Target, the protein component of ribonuclease P from Alphaproteobacteria: MSAAYTTMSRRADFLAANRGIRVARPGFVLLANANGGKGQRAGITVTKKIGNAVVRNRMKRRFRALLRELLPDHGLADTDHVLIGRDNGVEREFARLREELIAALGRAREGKGDPPRGARGRKGGGKGRGGNRNAVRAGGAGTP

Starting nanobody: EVQLVESGGGLVQAGGSLRLSCVASGITSSNHLLAWYRQPPGNERDWVATILDDETFYADSVKGRFTVSRDNAKNTLYLQMNSLEPEDTATYYCWDYLDNIWGQGTLVTVSS

The target site combines greasy Leu15 and Ile84, polar Asn18, Thr45 and Thr47, and positive residues including Arg22, Lys48 and Arg117. Numbering runs sequentially along each chain, without an antibody scheme. All structures and binding effects here are computed, not measured, and may be mistaken.

## Variant 1

What do p.Ile27Val in CDR1 and p.Asp99Glu in CDR3 do to the starting nanobody?

Result: The variant is a better predicted binder, and both swaps are kept. Binder Asp99 only grazes the target, whereas Glu99 makes a backbone hydrogen bond to target Arg117. Position 27 has no lasting contact either way, so Glu99 is the likelier contributor, though neither swap is tested alone.

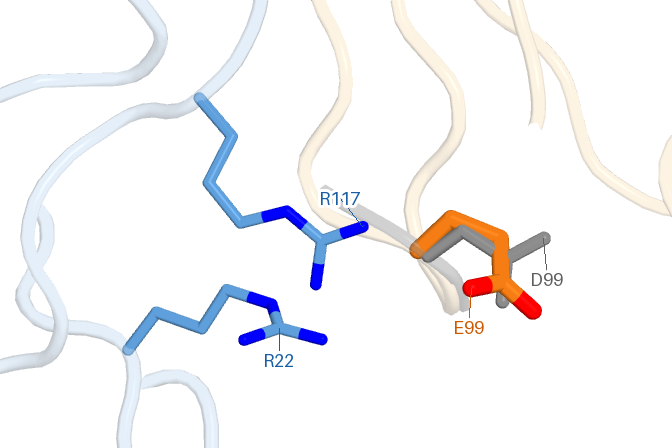
p.Asp99Glu near target Arg22 and Arg117, with the old binder overlaid on the new pose (old side chain gray, new orange, target blue). Dashes in these pictures mark polar contacts in a single prediction; a bond that most other predictions lack is treated as absent in the text.

## Variant 2

Do the smaller side chains of p.His32Ser and p.Asn100Gly help?

Result: Predicted binding is about the same, and neither swap is kept. Binder Ser32 rests against target Thr47 and Lys49, as histidine does. Gly100 keeps the backbone bond with target Arg117 but loses Arg22 and Pro115. New contacts elsewhere, including binder Trp95 against Arg22, may compensate.

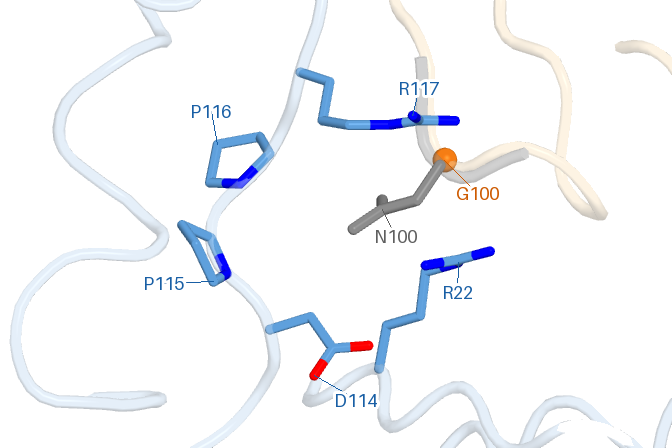
p.Asn100Gly beside target Arg22, Pro115 and Arg117.

## Variant 3

What if p.Asn100Gly comes with p.Leu52Met in CDR2?

Result: The pair comes out far behind in the prediction and is dropped. Binder Leu52 lies against target Thr45 and Thr47, but the variant cannot be placed reliably. Since Gly100 is tolerated in variant 2, suspicion falls on the longer, more flexible methionine.

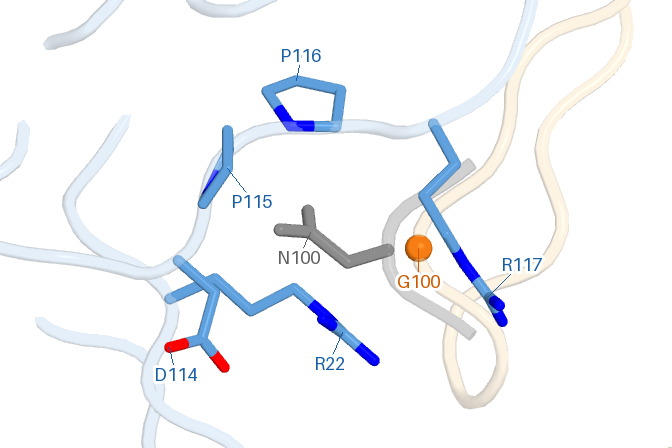
p.Asn100Gly with target Arg22 and Asp114 through Arg117.

## Variant 4

How do p.Ser30Trp, p.Asn100Gly and p.Ile101Leu fare together?

Result: This variant is predicted to bind more tightly and becomes the best design so far. Binder position 30 still makes no stable contact, and Leu101 leans on target Arg117 as isoleucine does. Gly100 gives up asparagine's hydrogen bonds, while binder Trp95 gains contact with target Arg22. Glycine may make room for that ring, but variant 2 gains the same contact without improving, so the benefit remains unexplained.

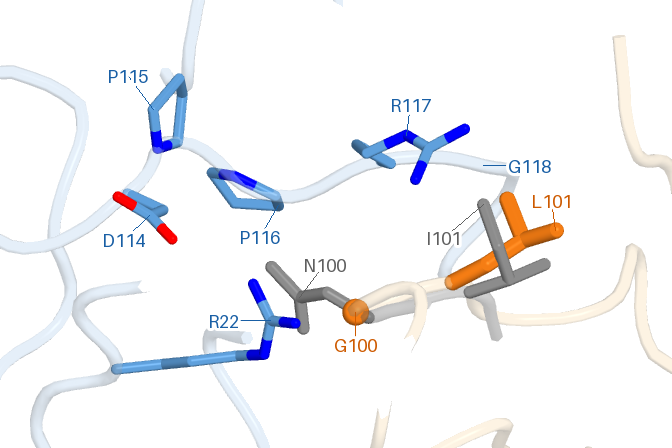
p.Asn100Gly and p.Ile101Leu near target Arg22, Pro115 and Arg117.

## Variant 5

What follows from p.Phe57Ile, p.Leu98Glu and p.Leu101Met?

Result: This is a much poorer predicted binder, with no dependable pose, and is discarded. Before the swaps, binder Phe57 brushes target Ala12, Leu101 meets Arg117, and Leu98 sits against Ile84. Putting a charge beside that hydrophobic isoleucine is a plausible cost, although the other swaps may contribute.

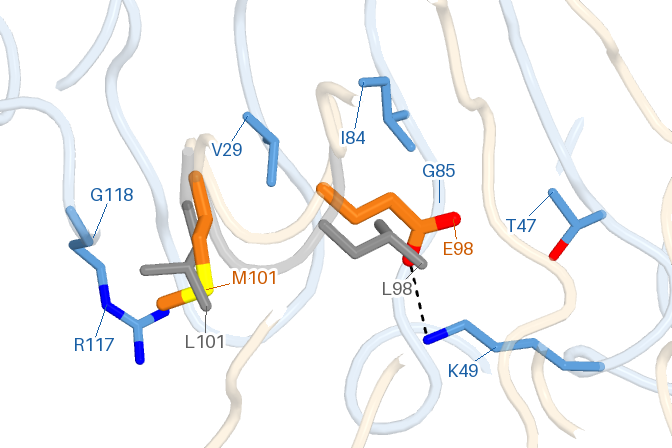
p.Leu98Glu and p.Leu101Met with target Val29, Ile84 and Arg117.

## Variant 6

Is anything gained from p.His32Gln, p.Trp95Tyr and p.Gly100Ala?

Result: The prediction puts this variant far behind, so none is kept. Binder Gln32 holds target Thr47 but loses Lys49. Position 95 moves from target Arg22 to Asn18, Ala100 now meets Arg22, and binder Tyr97 loses its backbone bond to that arginine. The added methyl at 100 may crowd this part of CDR3.

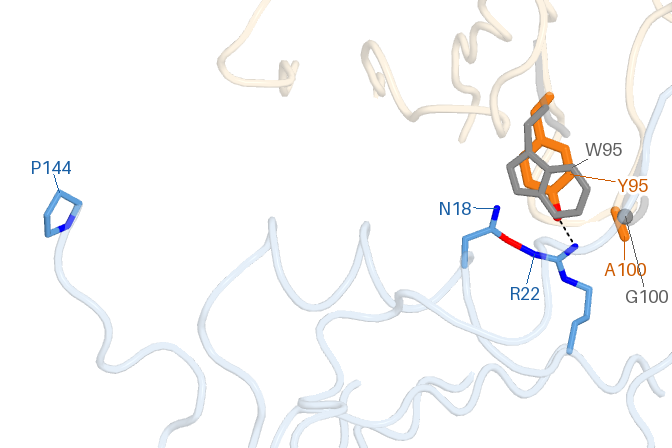
p.Trp95Tyr and p.Gly100Ala beside target Asn18 and Arg22.

## Variant 7

What happens when p.Asp53Ile, p.Asp54Asn and p.Glu99Trp replace three acids?

Result: The variant is predicted to bind far more weakly, and the acids stay. Binder Asp53 hydrogen-bonds to the backbone of target Lys48, while Asp54 and Glu99 form salt bridges with Lys48 and Arg117, respectively. No convincing pose survives the swaps, probably because these charges complement a positive surface.

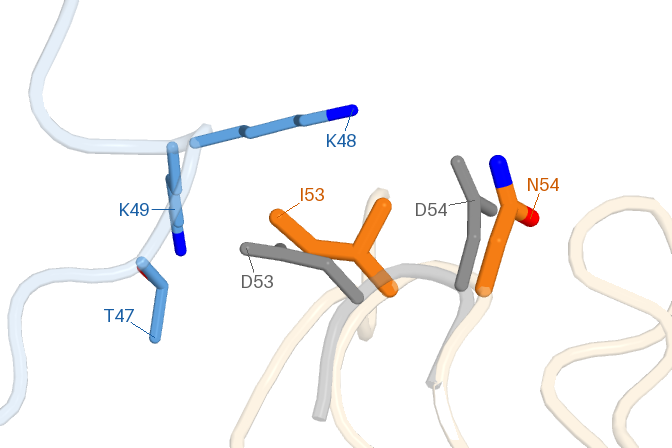
p.Asp53Ile and p.Asp54Asn overlaid on the earlier pose, near target Thr47, Lys48 and Lys49.

## Variant 8

How does p.His32Ser combine with p.Leu52Met?

Result: The combination is a far poorer predicted binder and is set aside. Binder Ser32 only skims target Thr47 and Lys49, while Met52 retains leucine's contacts with Thr45 and Thr47. Variants 2 and 3 point toward methionine as the liability, though its contacts do not show why.

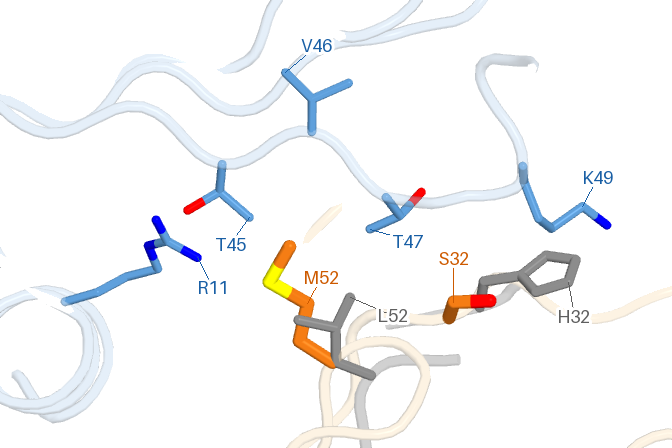
p.Leu52Met and p.His32Ser near target Thr45, Thr47 and Lys49.

## Variant 9

What is the effect of p.His32Leu, p.Gly100Asp and p.Leu101Ser?

Result: Predicted binding is much weaker, and the swaps are dropped. Binder His32 lies against target Thr47 and Lys49, and Leu101 against Arg117, but the variant has no reliable pose to compare. Serine may offer Arg117 too little surface, and an acid near the target's arginines does not rescue the set.

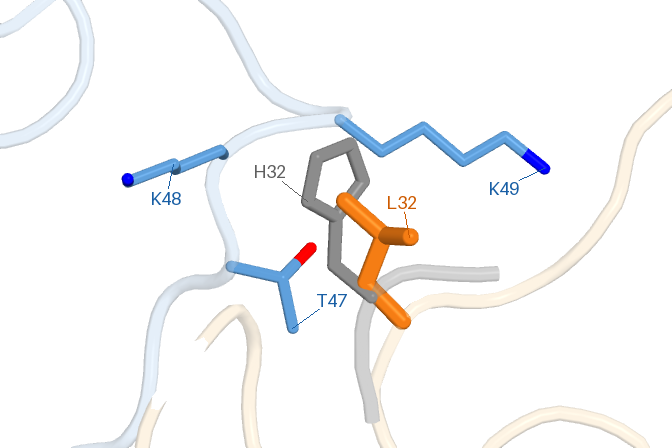
p.His32Leu beside target Thr47, Lys48 and Lys49.

## Variant 10

Where do p.Leu33His, p.Leu52Lys and p.Phe57Met leave the design?

Result: It comes out far behind in the prediction, without a trustworthy pose, and nothing carries forward. Binder Leu33 touches target Ile84, and Leu52 touches Thr45 and Thr47. Polar replacements may spoil that packing, and lysine brings positive charge toward an already positive target.

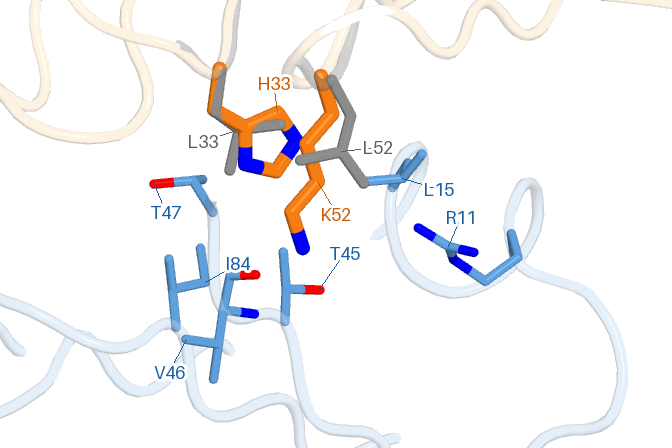
p.Leu33His and p.Leu52Lys overlaid on the earlier pose, with target Thr45, Thr47 and Ile84.

## Variant 11

What comes of p.His32Ser, p.Thr50Gln and p.Trp95Asn?

Result: The variant is predicted to bind far more tightly and becomes the best design so far. Binder Gln50 settles against target Leu15, which the shorter threonine hardly reaches. Asn95 trades tryptophan's contact with target Arg22 for a hydrogen bond to Asn18, a natural pairing of amides. The pose shifts, Ser32 has no lasting contact, and binder Leu33 moves from target Ile84 to Thr45 and Thr47. Gln50 and Asn95 are plausible contributors, but neither is isolated.

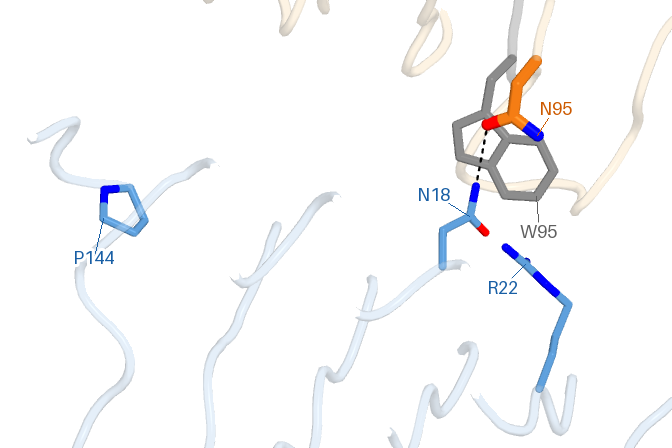
p.Trp95Asn near target Asn18 and Arg22.

## Variant 12

Do p.Tyr58Phe, p.Ala59Gln and p.Glu99Gln make a difference?

Result: They give a much poorer predicted binder and are not kept. Binder positions 58 and 59 make little or no contact. Neutral Gln99 loses both of glutamate's links to target Arg117 and makes a backbone bond to Arg86 instead. As the pose shifts, binder Asp54 also loses its salt bridge with target Lys48. Losing two charge pairs could explain the drop.

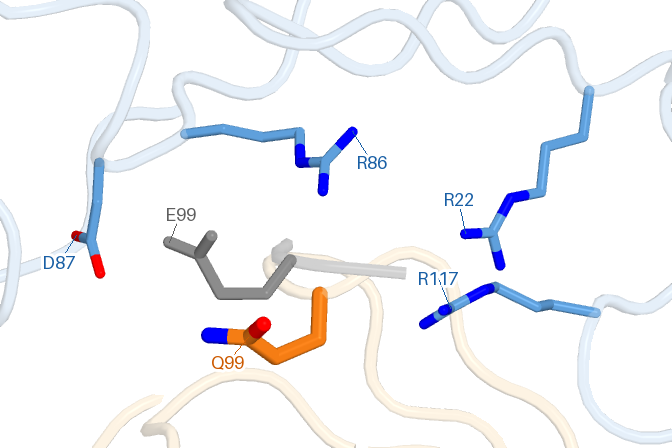
p.Glu99Gln among target Arg22, Arg86 and Arg117.

## Variant 13

How does the site respond to p.Leu33Arg, p.Leu52Tyr and p.Leu98Tyr?

Result: The variant falls far behind in the prediction, so the leucines stay. Binder Leu33 rests on target Thr45 and Thr47, Leu52 grazes Arg11 and Thr45, and Leu98 meets Ile84. No credible pose emerges with the replacements, perhaps because they are too bulky or the positive site repels the new arginine.

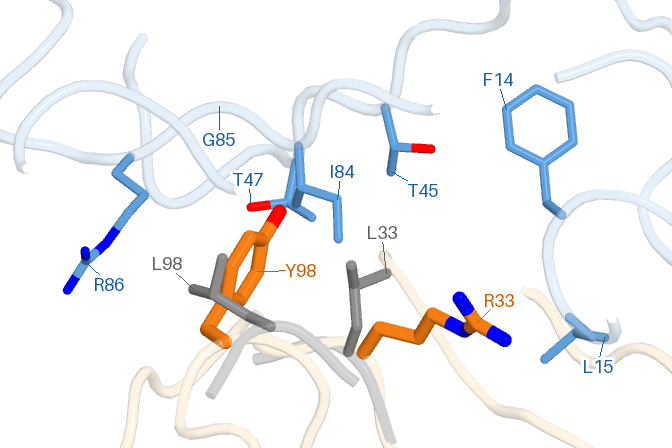
p.Leu98Tyr and p.Leu33Arg overlaid on the earlier pose, near target Thr45, Thr47 and Ile84.

## Variant 14

What do p.Tyr97Trp, p.Leu98Val and p.Leu101Glu do in CDR3?

Result: The design is predicted to bind much more weakly and is discarded. The pose shifts, and binder Trp97 keeps tyrosine's packing but, lacking its hydroxyl, loses the hydrogen bond to the backbone of target Phe14. The shorter Val98 no longer reaches target Ile84. Glu101 gains a salt bridge with target Arg117 while binder Glu99 loses its own, so the added acid probably buys little.

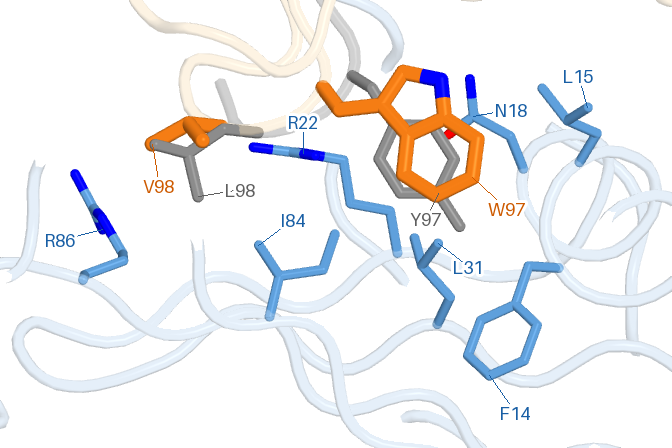
p.Tyr97Trp and p.Leu98Val with target Phe14, Asn18, Leu31 and Ile84.

## Variant 15

What about p.Asp54Gln with p.Gly100Trp?

Result: This pair comes out far behind in the prediction, with no reliable pose, and is dropped. Glutamine removes the charge that pairs binder Asp54 with target Lys48. Tryptophan adds bulk where Gly100 just brushes target Arg22 and Arg117. Either could be responsible.

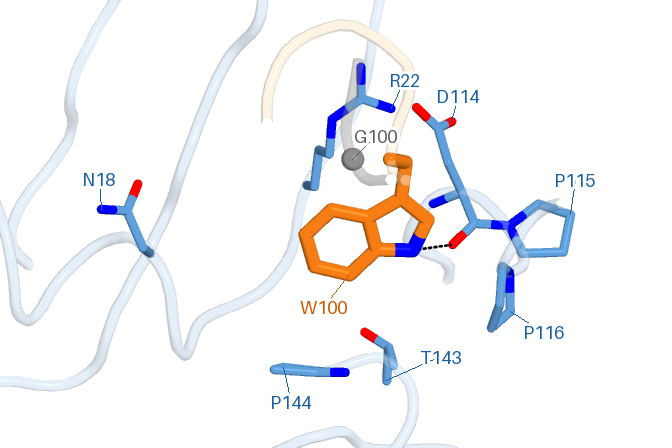
p.Gly100Trp near target Asn18, Arg22 and Pro115.

## What the predictions favor

The best design overall is variant 11, a far better predicted binder than the start: EVQLVESGGGLVQAGGSLRLSCVASGVTSWNSLLAWYRQPPGNERDWVAQILDDETFYADSVKGRFTVSRDNAKNTLYLQMNSLEPEDTATYYCNDYLEGLWGQGTLVTVSS

It carries p.Ile27Val, p.Ser30Trp, p.His32Ser, p.Thr50Gln, p.Trp95Asn, p.Asp99Glu, p.Asn100Gly and p.Ile101Leu.

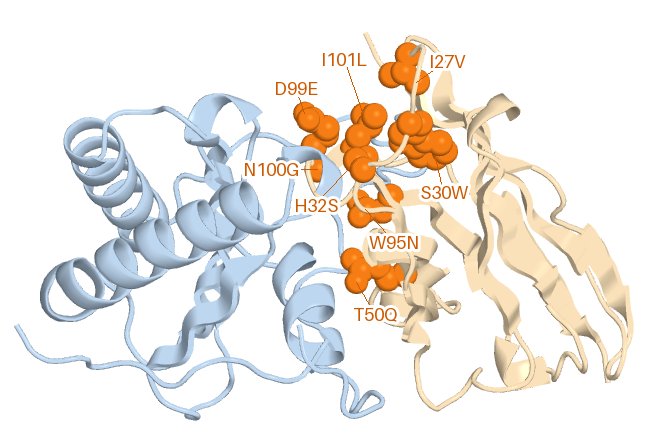
The final complex, with the target pale blue, the binder pale orange and side chains that differ from the start as orange spheres.

The predictions favor acids facing the target's positive residues: binder Asp53 and Asp54 at Lys48, Glu99 at Arg117, and Asp46 at Arg19. For packing, they favor binder Tyr97 against target Phe14, Leu31 and Ile84, with a hydrogen bond to the Phe14 backbone, alongside leucines at binder positions 33, 52, 98 and 101. Along the target helix, binder Gln50 and Trp47 cover Leu15, while Asn95 and Tyr37 hydrogen-bond to Asn18.

They disfavor neutralizing the acids at 53, 54 and 99, replacing those leucines with charged or differently shaped side chains, and adding bulk at Gly100. Because every variant combines swaps, each preference for a single position remains an inference.